Substitutions in a minibinder directed at an Actinophytocola DUF222 domain-containing protein

The starting design is a 77-residue minibinder with two helices and three strands, modeled against a DUF222 domain-containing protein from Actinophytocola. The target sequence may represent a single domain.

Target: MSHELSSAELRAITLSDDPTRRYRVDATLEIVVHDLDALRAAARRAFDHGRFRSEQERRAAWAAIENHPDRLLSQAMDFARLTEDIPGIIGQAAQWTVRRSDAA

Starting design: MSREEIERQIERNLRRVEKILEKFKDKEIFVQAFIHENGRASYRIPIIEFNGDVTSYAYFIQNEKQLDEFLEKLKKN

A model of the two together, with the target as the first chain:
Amino acid sequence: MSHELSSAELRAITLSDDPTRRYRVDATLEIVVHDLDALRAAARRAFDHGRFRSEQERRAAWAAIENHPDRLLSQAMDFARLTEDIPGIIGQAAQWTVRRSDAA
Amino acid sequence: MSREEIERQIERNLRRVEKILEKFKDKEIFVQAFIHENGRASYRIPIIEFNGDVTSYAYFIQNEKQLDEFLEKLKKN
Repeated sequence: MSHELSSAELRAITLSDDPTRRYRVDATLEIVVHDLDALRAAARRAFDHGRFRSEQERRAAWAAIENHPDRLLSQAMDFARLTEDIPGIIGQAAQWTVRRSDAA
Repeated sequence: MSREEIERQIERNLRRVEKILEKFKDKEIFVQAFIHENGRASYRIPIIEFNGDVTSYAYFIQNEKQLDEFLEKLKKN
């Protein structure tokens, strides 16, 4: 069906028609969470800037991350702001993966 | 546009996006809208997968025109 999309298909959608000026940056960060309460506060600040359809959805979204350090870290990574701070570019999308090294 | 008009526009747009994204129930998708100092509305559509790792992919939609284009592309796929 034309309306069924996988994650790969969603990632393939682009907002620009000029492929000759499109770039992808790949990077790896090694991070130590040394203050979980500070991380949770930072993630909450990023979370609170958004508007949701309902309070119920807002509460469910926060409940899904608030007690998981990897999800808090993912929420706190603000790649939209990162690209806005660089003149001459337009951020279209970002992909990032948080892995727990001891989960293997 | 007045603040109230911008907020109504955002609520309508959030419903439009949610209707299209309902088919991804096994993913955490939280559409967020932002109002900037100049009155511009923007949107982030994070798609989060929990599969041992936390993988996030987010679209950064800067204005209403880009939102319309994004939704049209979703409908066609």

The binder's third strand lies alongside a target strand, with binder Val54, Ser56, Ala58 and Phe60 making backbone hydrogen bonds to target Val98, Trp96, Ala94 and Gln92, respectively. The binder's first helix and first strand meet the target loop from His49 to Arg53, where binder Glu7 and Glu18 form salt bridges with Arg51 and Arg53. Its second helix rests against target Leu5 and Ile13.

All structures and binding effects described here come from computation, not measurement. Each trial makes one or two substitutions in the incumbent, the best design up to that point, and is judged against it.

Trial 1. R44E reverses the charge of Arg44, a second-strand residue with no stable target contact. The modeled complex suggests that this loosens binding. The variant has no reliably predicted placement on the target, so its contacts cannot be read. Target Asp78 is nearby and might repel a glutamate. The starting design remains the incumbent.

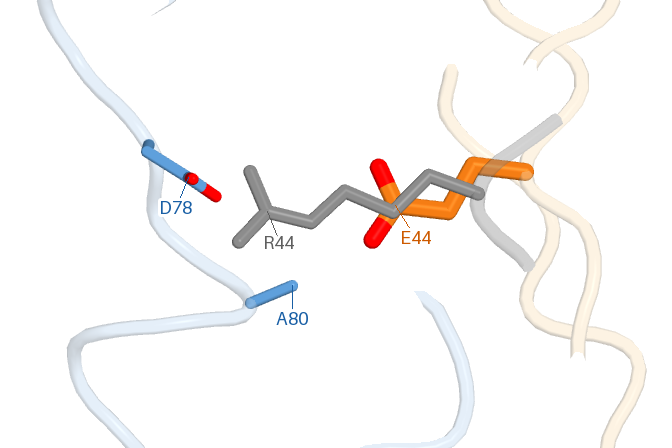
R44E near target Asp78 and Ala80, with the old side chain in gray, the new one in orange and target residues in blue. These views use one predicted model apiece and draw its polar contacts as dashes; some don't hold up in repeat predictions, and the text doesn't count them.

Trial 2. V54K replaces third-strand Val54, which packs against target Asp70 and Arg71 and pairs through its backbone with Val98. The computed outcome is strongly negative for binding, and the variant is discarded. Again, no dependable binding geometry emerges. Valine's compact, branched side chain suits a strand, whereas lysine may fit poorly and would bring positive charge close to target Arg71 and Arg99.

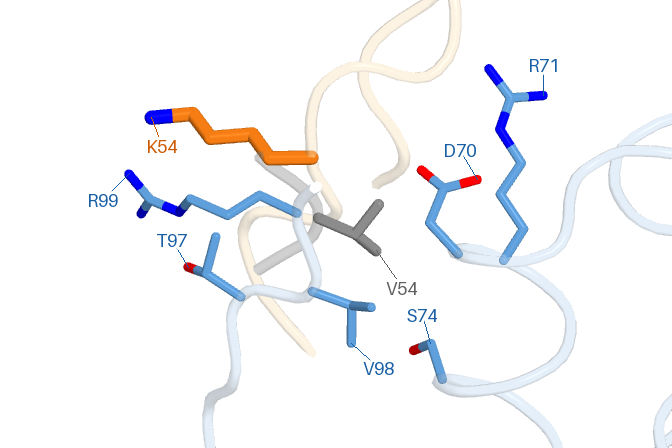
V54K with target Asp70, Arg71, Val98 and Arg99.

Trial 3. P46M replaces Pro46, which lies in the second strand and has no persistent target contact. Predicted affinity turns out higher, and the variant becomes the incumbent. Met46 packs on target Trp96. Binder Phe30 and Gln32 also gain contacts with target Phe47, while binder Leu14 leaves target Phe52. Methionine probably helps by covering the tryptophan ring with a flexible nonpolar chain, and removing proline may regularize the strand.

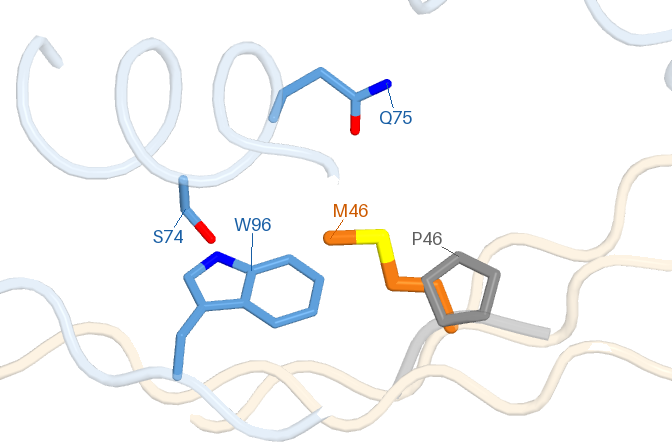
P46M with target Ser74, Gln75 and Trp96.

Trial 4. K27W and S56Y are made together. Loop residue Lys27 hydrogen-bonds to the backbone of target Leu5, while third-strand Ser56 hydrogen-bonds to target Ser74 and both pairs with and packs on Trp96. The model suggests that the combination weakens binding, and it is not kept. Trp27 packs on target Leu5 and Leu10 but lacks the lysine's hydrogen bond. Tyr56 retains the Trp96 contacts and exchanges the Ser74 bond for one to the backbone of target Arg71. Binder Val54 loses target Asp70, which could reflect crowding, but either substitution may be responsible.

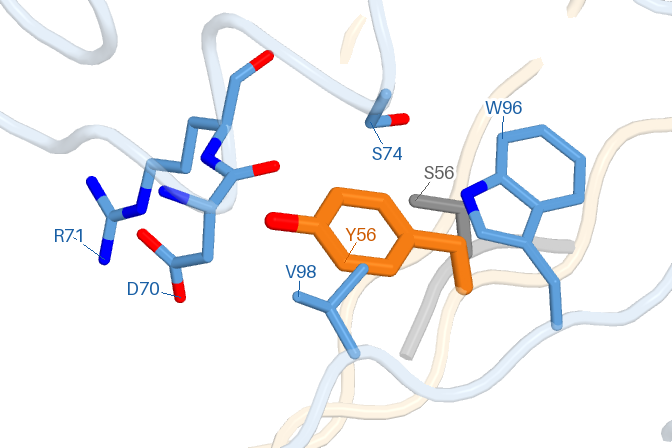
S56Y with target Arg71, Ser74 and Trp96.

Trial 5. E28A shortens first-strand Glu28, which only grazes target Ala64. The computed effect on binding is negative, so Glu28 stays. Ala28 makes no lasting contact. Binder Lys27 and Asn77 gain packing on target Leu5, while binder Phe60 loses target Gly91. These scattered changes offer no clear explanation.

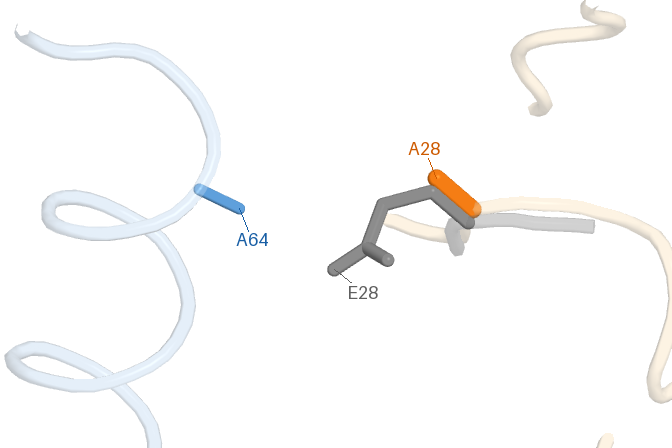
E28A beside target Ala64.

Trial 6. F50L replaces second-strand Phe50, which packs on target Arg71. Predicted affinity comes out lower, and the incumbent stands. Leu50 still touches Arg71, but binder Tyr57 loses its hydrogen bond and packing with target Ser7, which binder Glu49 now contacts. An aromatic face can interact favorably with arginine's flat, charged end, which may be what leucine fails to reproduce.

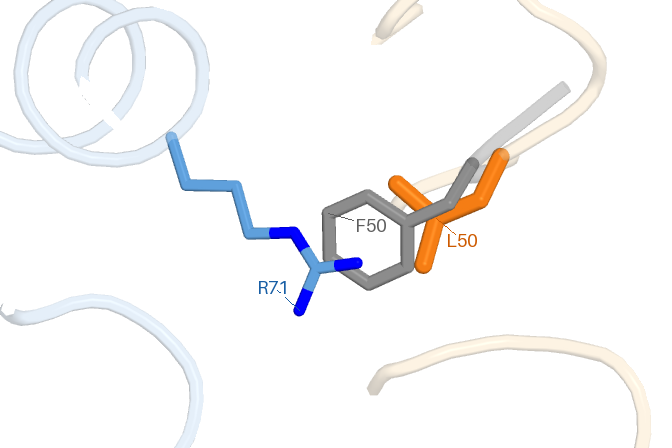
F50L beside target Arg71.

Trial 7. Q32M replaces first-strand Gln32, which hydrogen-bonds to the backbone of target Phe47 and packs on Gly50, Arg51 and Phe52. The modeled complex indicates tighter binding, and the substitution is carried forward. Met32 packs on target His49 instead. Binder Val31 gains a backbone hydrogen bond with target Arg51, and binder Leu14 and Phe30 gain packing on target Arg51 and Gly50, respectively, while giving up Arg53 and Ala61. The nonpolar side chain seems to let the strand settle differently against this loop, with backbone pairing compensating for the lost side-chain bond.

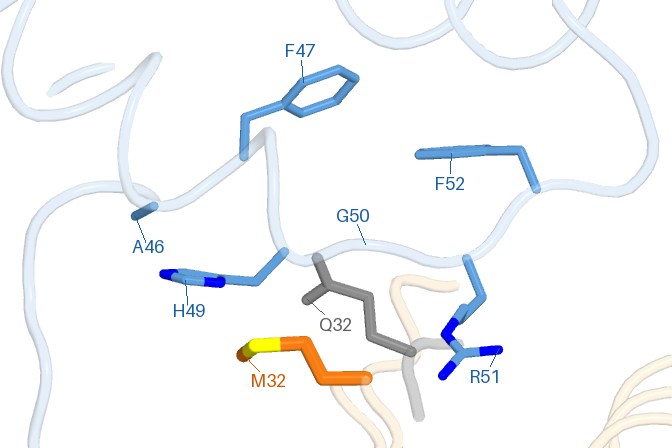
Q32M with target Phe47, His49, Gly50, Arg51 and Phe52.

Trial 8. E5H changes Glu5, a first-helix residue with no regular target contact. The computed result is unfavorable for binding, and the variant is set aside. His5 likewise makes no contact, and binder Phe30 loses its packing on target Gly50. Any link between these distant positions is unclear.

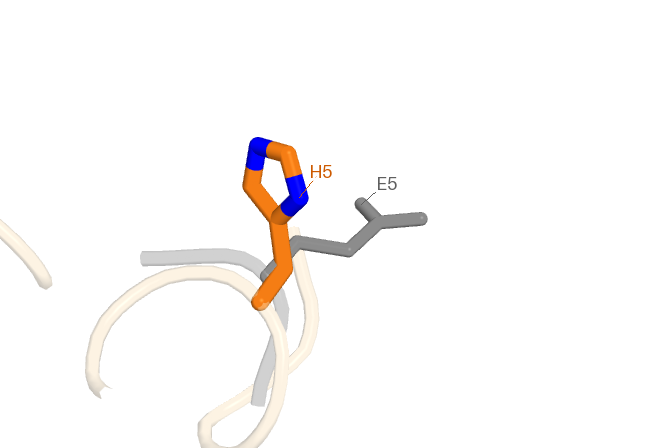
E5H, with no target residue close enough to be drawn.

Trial 9. L14Y enlarges first-helix Leu14, which packs on target Arg51. Predicted affinity is essentially unchanged, so Leu14 is retained. Tyr14 keeps that contact, reaches target Phe52 and hydrogen-bonds to the backbone of target Arg53. The added interactions may only offset the cost of accommodating a larger, more polar side chain.

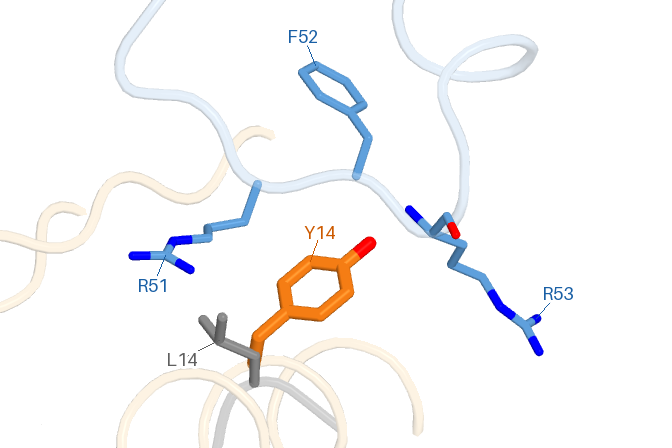
L14Y with target Arg51, Phe52 and Arg53.

Trial 10. E5H is now combined with A58E. Glu5 has no stable target contact, while third-strand Ala58 pairs with the backbone of target Ala94 and packs on Trp96. The model suggests that the pair tightens binding, and both substitutions enter the incumbent. His5 makes no contact, Glu58 keeps those of alanine, and binder Glu11 gains a salt bridge with target Arg51. This variant differs from that of trial 8 only by A58E, which points to Glu58 as the source of the gain, at least alongside His5. Its longer chain may cover Trp96 better, although the contacts do not establish this.

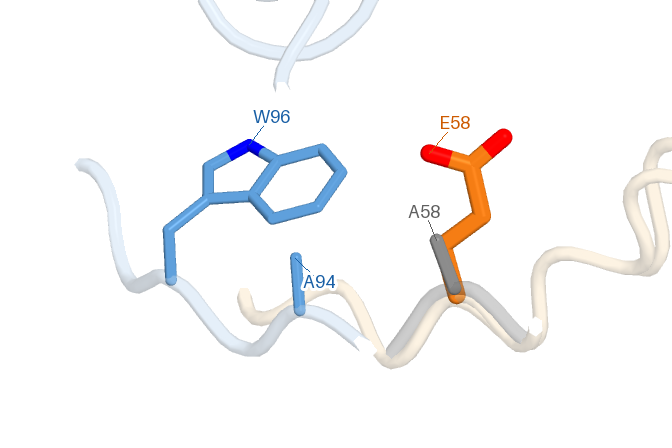
A58E with target Ala94 and Trp96.

Trial 11. H36R and E37D alter adjacent residues in the first strand and the following loop, neither in steady contact with the target. The computed outcome is strongly negative for binding, and both are dropped. Arg36 and Asp37 also make no stable contacts, so the interface does not account for the result. An effect on the binder's own fold is possible.

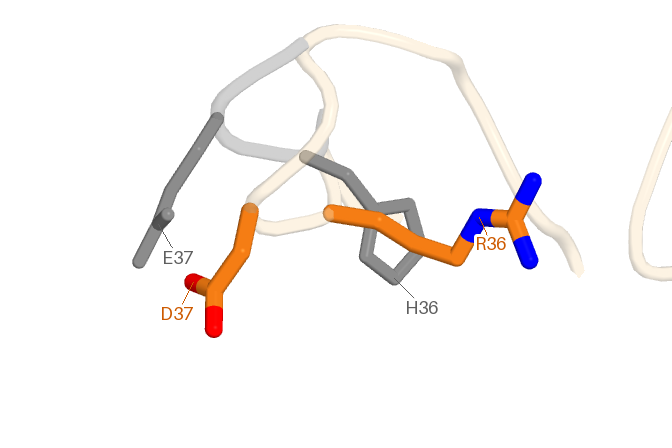
H36R and E37D, with no target residue close enough to be drawn.

Trial 12. F34Y adds a hydroxyl to first-strand Phe34, which by now has no steady target contact, and E58D shortens Glu58, which contacts target Ala94 and Trp96. Predicted affinity turns out much lower, and neither is kept. Tyr34 stays off the target. Asp58 preserves the backbone pairing but lies close to the like-charged target Asp78. Binder Arg44 loses target Ala80, and the salt bridge from binder Glu11 to target Arg51 disappears. Charge repulsion and aspartate's poor fit to strands are plausible causes, but a contribution from Tyr34 cannot be excluded.

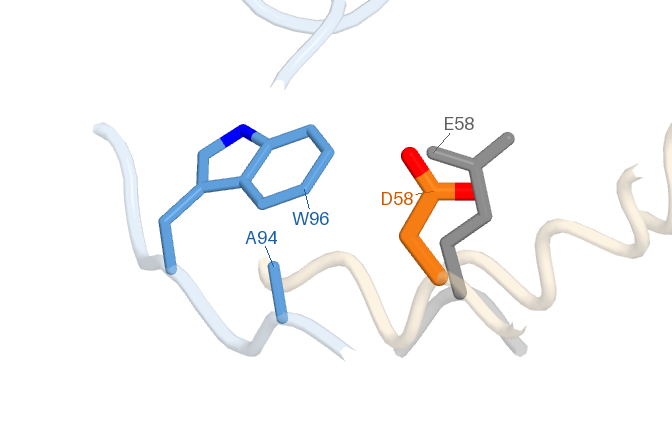
E58D with target Ala94 and Trp96.

Trial 13. D26N neutralizes loop residue Asp26, which sits near the like-charged target Glu4, and E58M replaces Glu58 at target Ala94 and Trp96. The modeled complex points to looser binding, leaving the incumbent in place. Asn26 just brushes Glu4, Met58 keeps the glutamate's contacts, and binder Phe70 gains target Leu15. Relieving a repulsion would ordinarily help, so the contacts do not explain the loss, nor can it be assigned to one substitution.

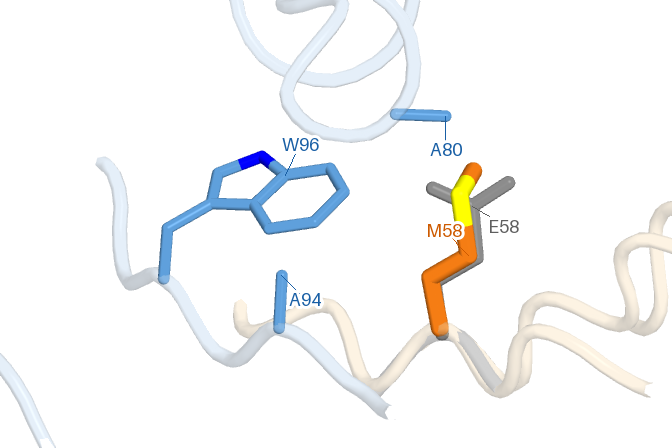
E58M with target Ala80, Ala94 and Trp96.

Trial 14. E7K reverses the charge of first-helix Glu7, a salt-bridge partner of target Arg51. F60L shrinks third-strand Phe60, which packs on target Phe79, Ala80, Gly91, Gln92 and Ala93. The computed effect on binding is strongly negative, and the pair is rejected. Lys7 makes no stable contact. Leu60 keeps its backbone bond to target Gln92 but no longer packs on Gln92 or Ala93. Both the broken salt bridge and the less completely filled pocket could contribute.

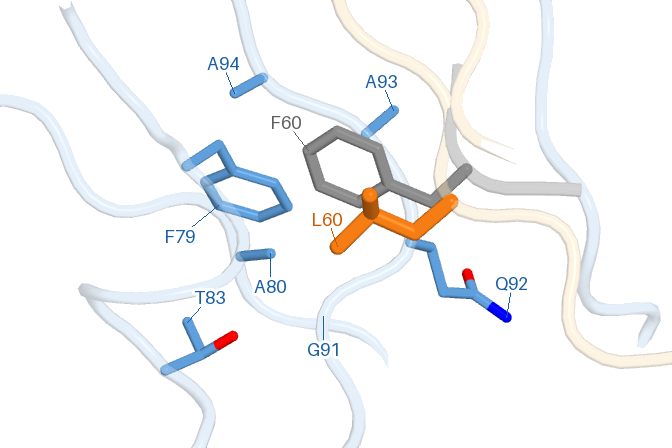
F60L with target Phe79, Ala80, Gly91, Gln92 and Ala93.

Trial 15. A33M lengthens first-strand Ala33, which packs on target Arg51. Predicted affinity is lower, so alanine remains. Met33 also packs on Arg51, but the salt bridge between that arginine and binder Glu7 is lost. The larger side chain probably displaces the arginine from its acidic partner.

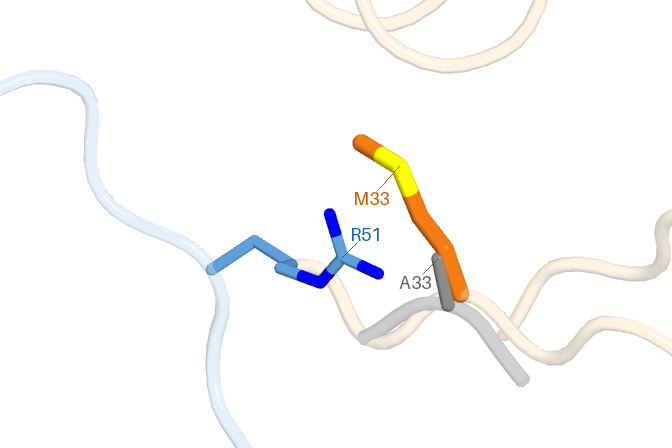
A33M beside target Arg51.

Trial 16. I61F replaces third-strand Ile61, which makes only slight contact with target Leu15. The model suggests much weaker binding, and the substitution is not adopted. Phe61 and binder Phe70 now both pack on Leu15, and binder Phe34 reaches target His49. These added contacts do not explain the decline, but the bulky ring may disturb the binder's internal packing.

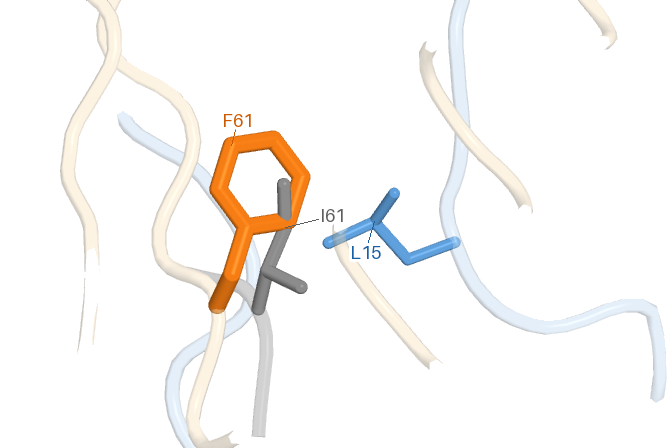
I61F beside target Leu15.

Trial 17. Y59F removes the hydroxyl of third-strand Tyr59, which hydrogen-bonds to the backbone of target Leu10 and packs on Ile13 and Ala93. The computed outcome is about flat for binding, and Tyr59 stays. Phe59 packs on all three residues, and binder Lys73 gains a hydrogen bond to target Thr14. The ring therefore appears to matter more than the hydroxyl.

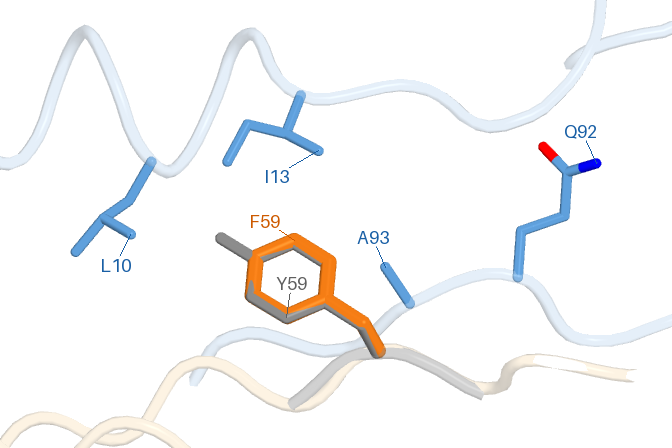
Y59F with target Leu10, Ile13 and Ala93.

The best design overall is that of trial 10, which carries E5H, Q32M, P46M and A58E. It is predicted to bind far better than the starting design, and its interface is modeled with confidence.

Final design: MSREHIERQIERNLRRVEKILEKFKDKEIFVMAFIHENGRASYRIMIIEFNGDVTSYEYFIQNEKQLDEFLEKLKKN

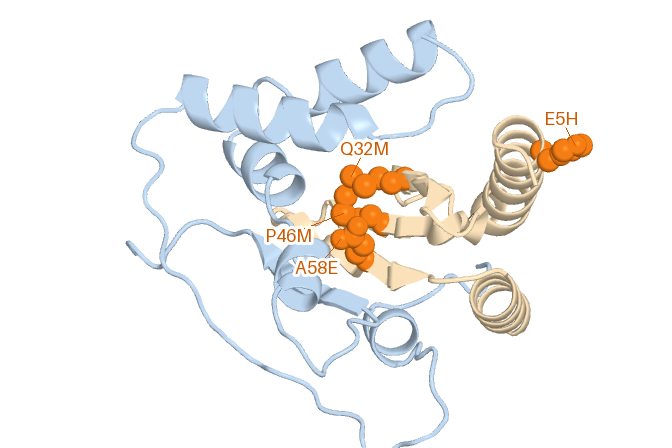
The whole final complex, with the target in pale blue, the binder in pale orange and side chains that differ from the start as orange spheres.

For this target, the predictions favor a binder strand paired with the backbone from target Gln92 to Val98. Along that strand, they favor valine at binder position 54, tyrosine or phenylalanine at 59, and isoleucine over phenylalanine at 61. Glutamate is preferred to alanine at 58, as tested alongside His5. Ser56 and Phe60 are also best retained, although their replacements were tested only in pairs. From the neighboring strand, the favored side chains are methionine at 46 against target Trp96, an aromatic ring at 50 against target Arg71, and arginine at 44, which in the final design forms a salt bridge with target Asp78.

At the target's basic loop, the predictions favor methionine at binder position 32 against His49 and a small residue at 33. The best design also places binder Glu7 and Glu11 against target Arg51, and binder Glu18 against target Arg53, while position 14 accepts leucine or tyrosine. The models argue against placing like charges near target Asp78, Arg71 or Arg51, and against adding bulk merely to gain contacts. Residues with little or no target contact also warrant caution, since changing them can lower predicted affinity substantially.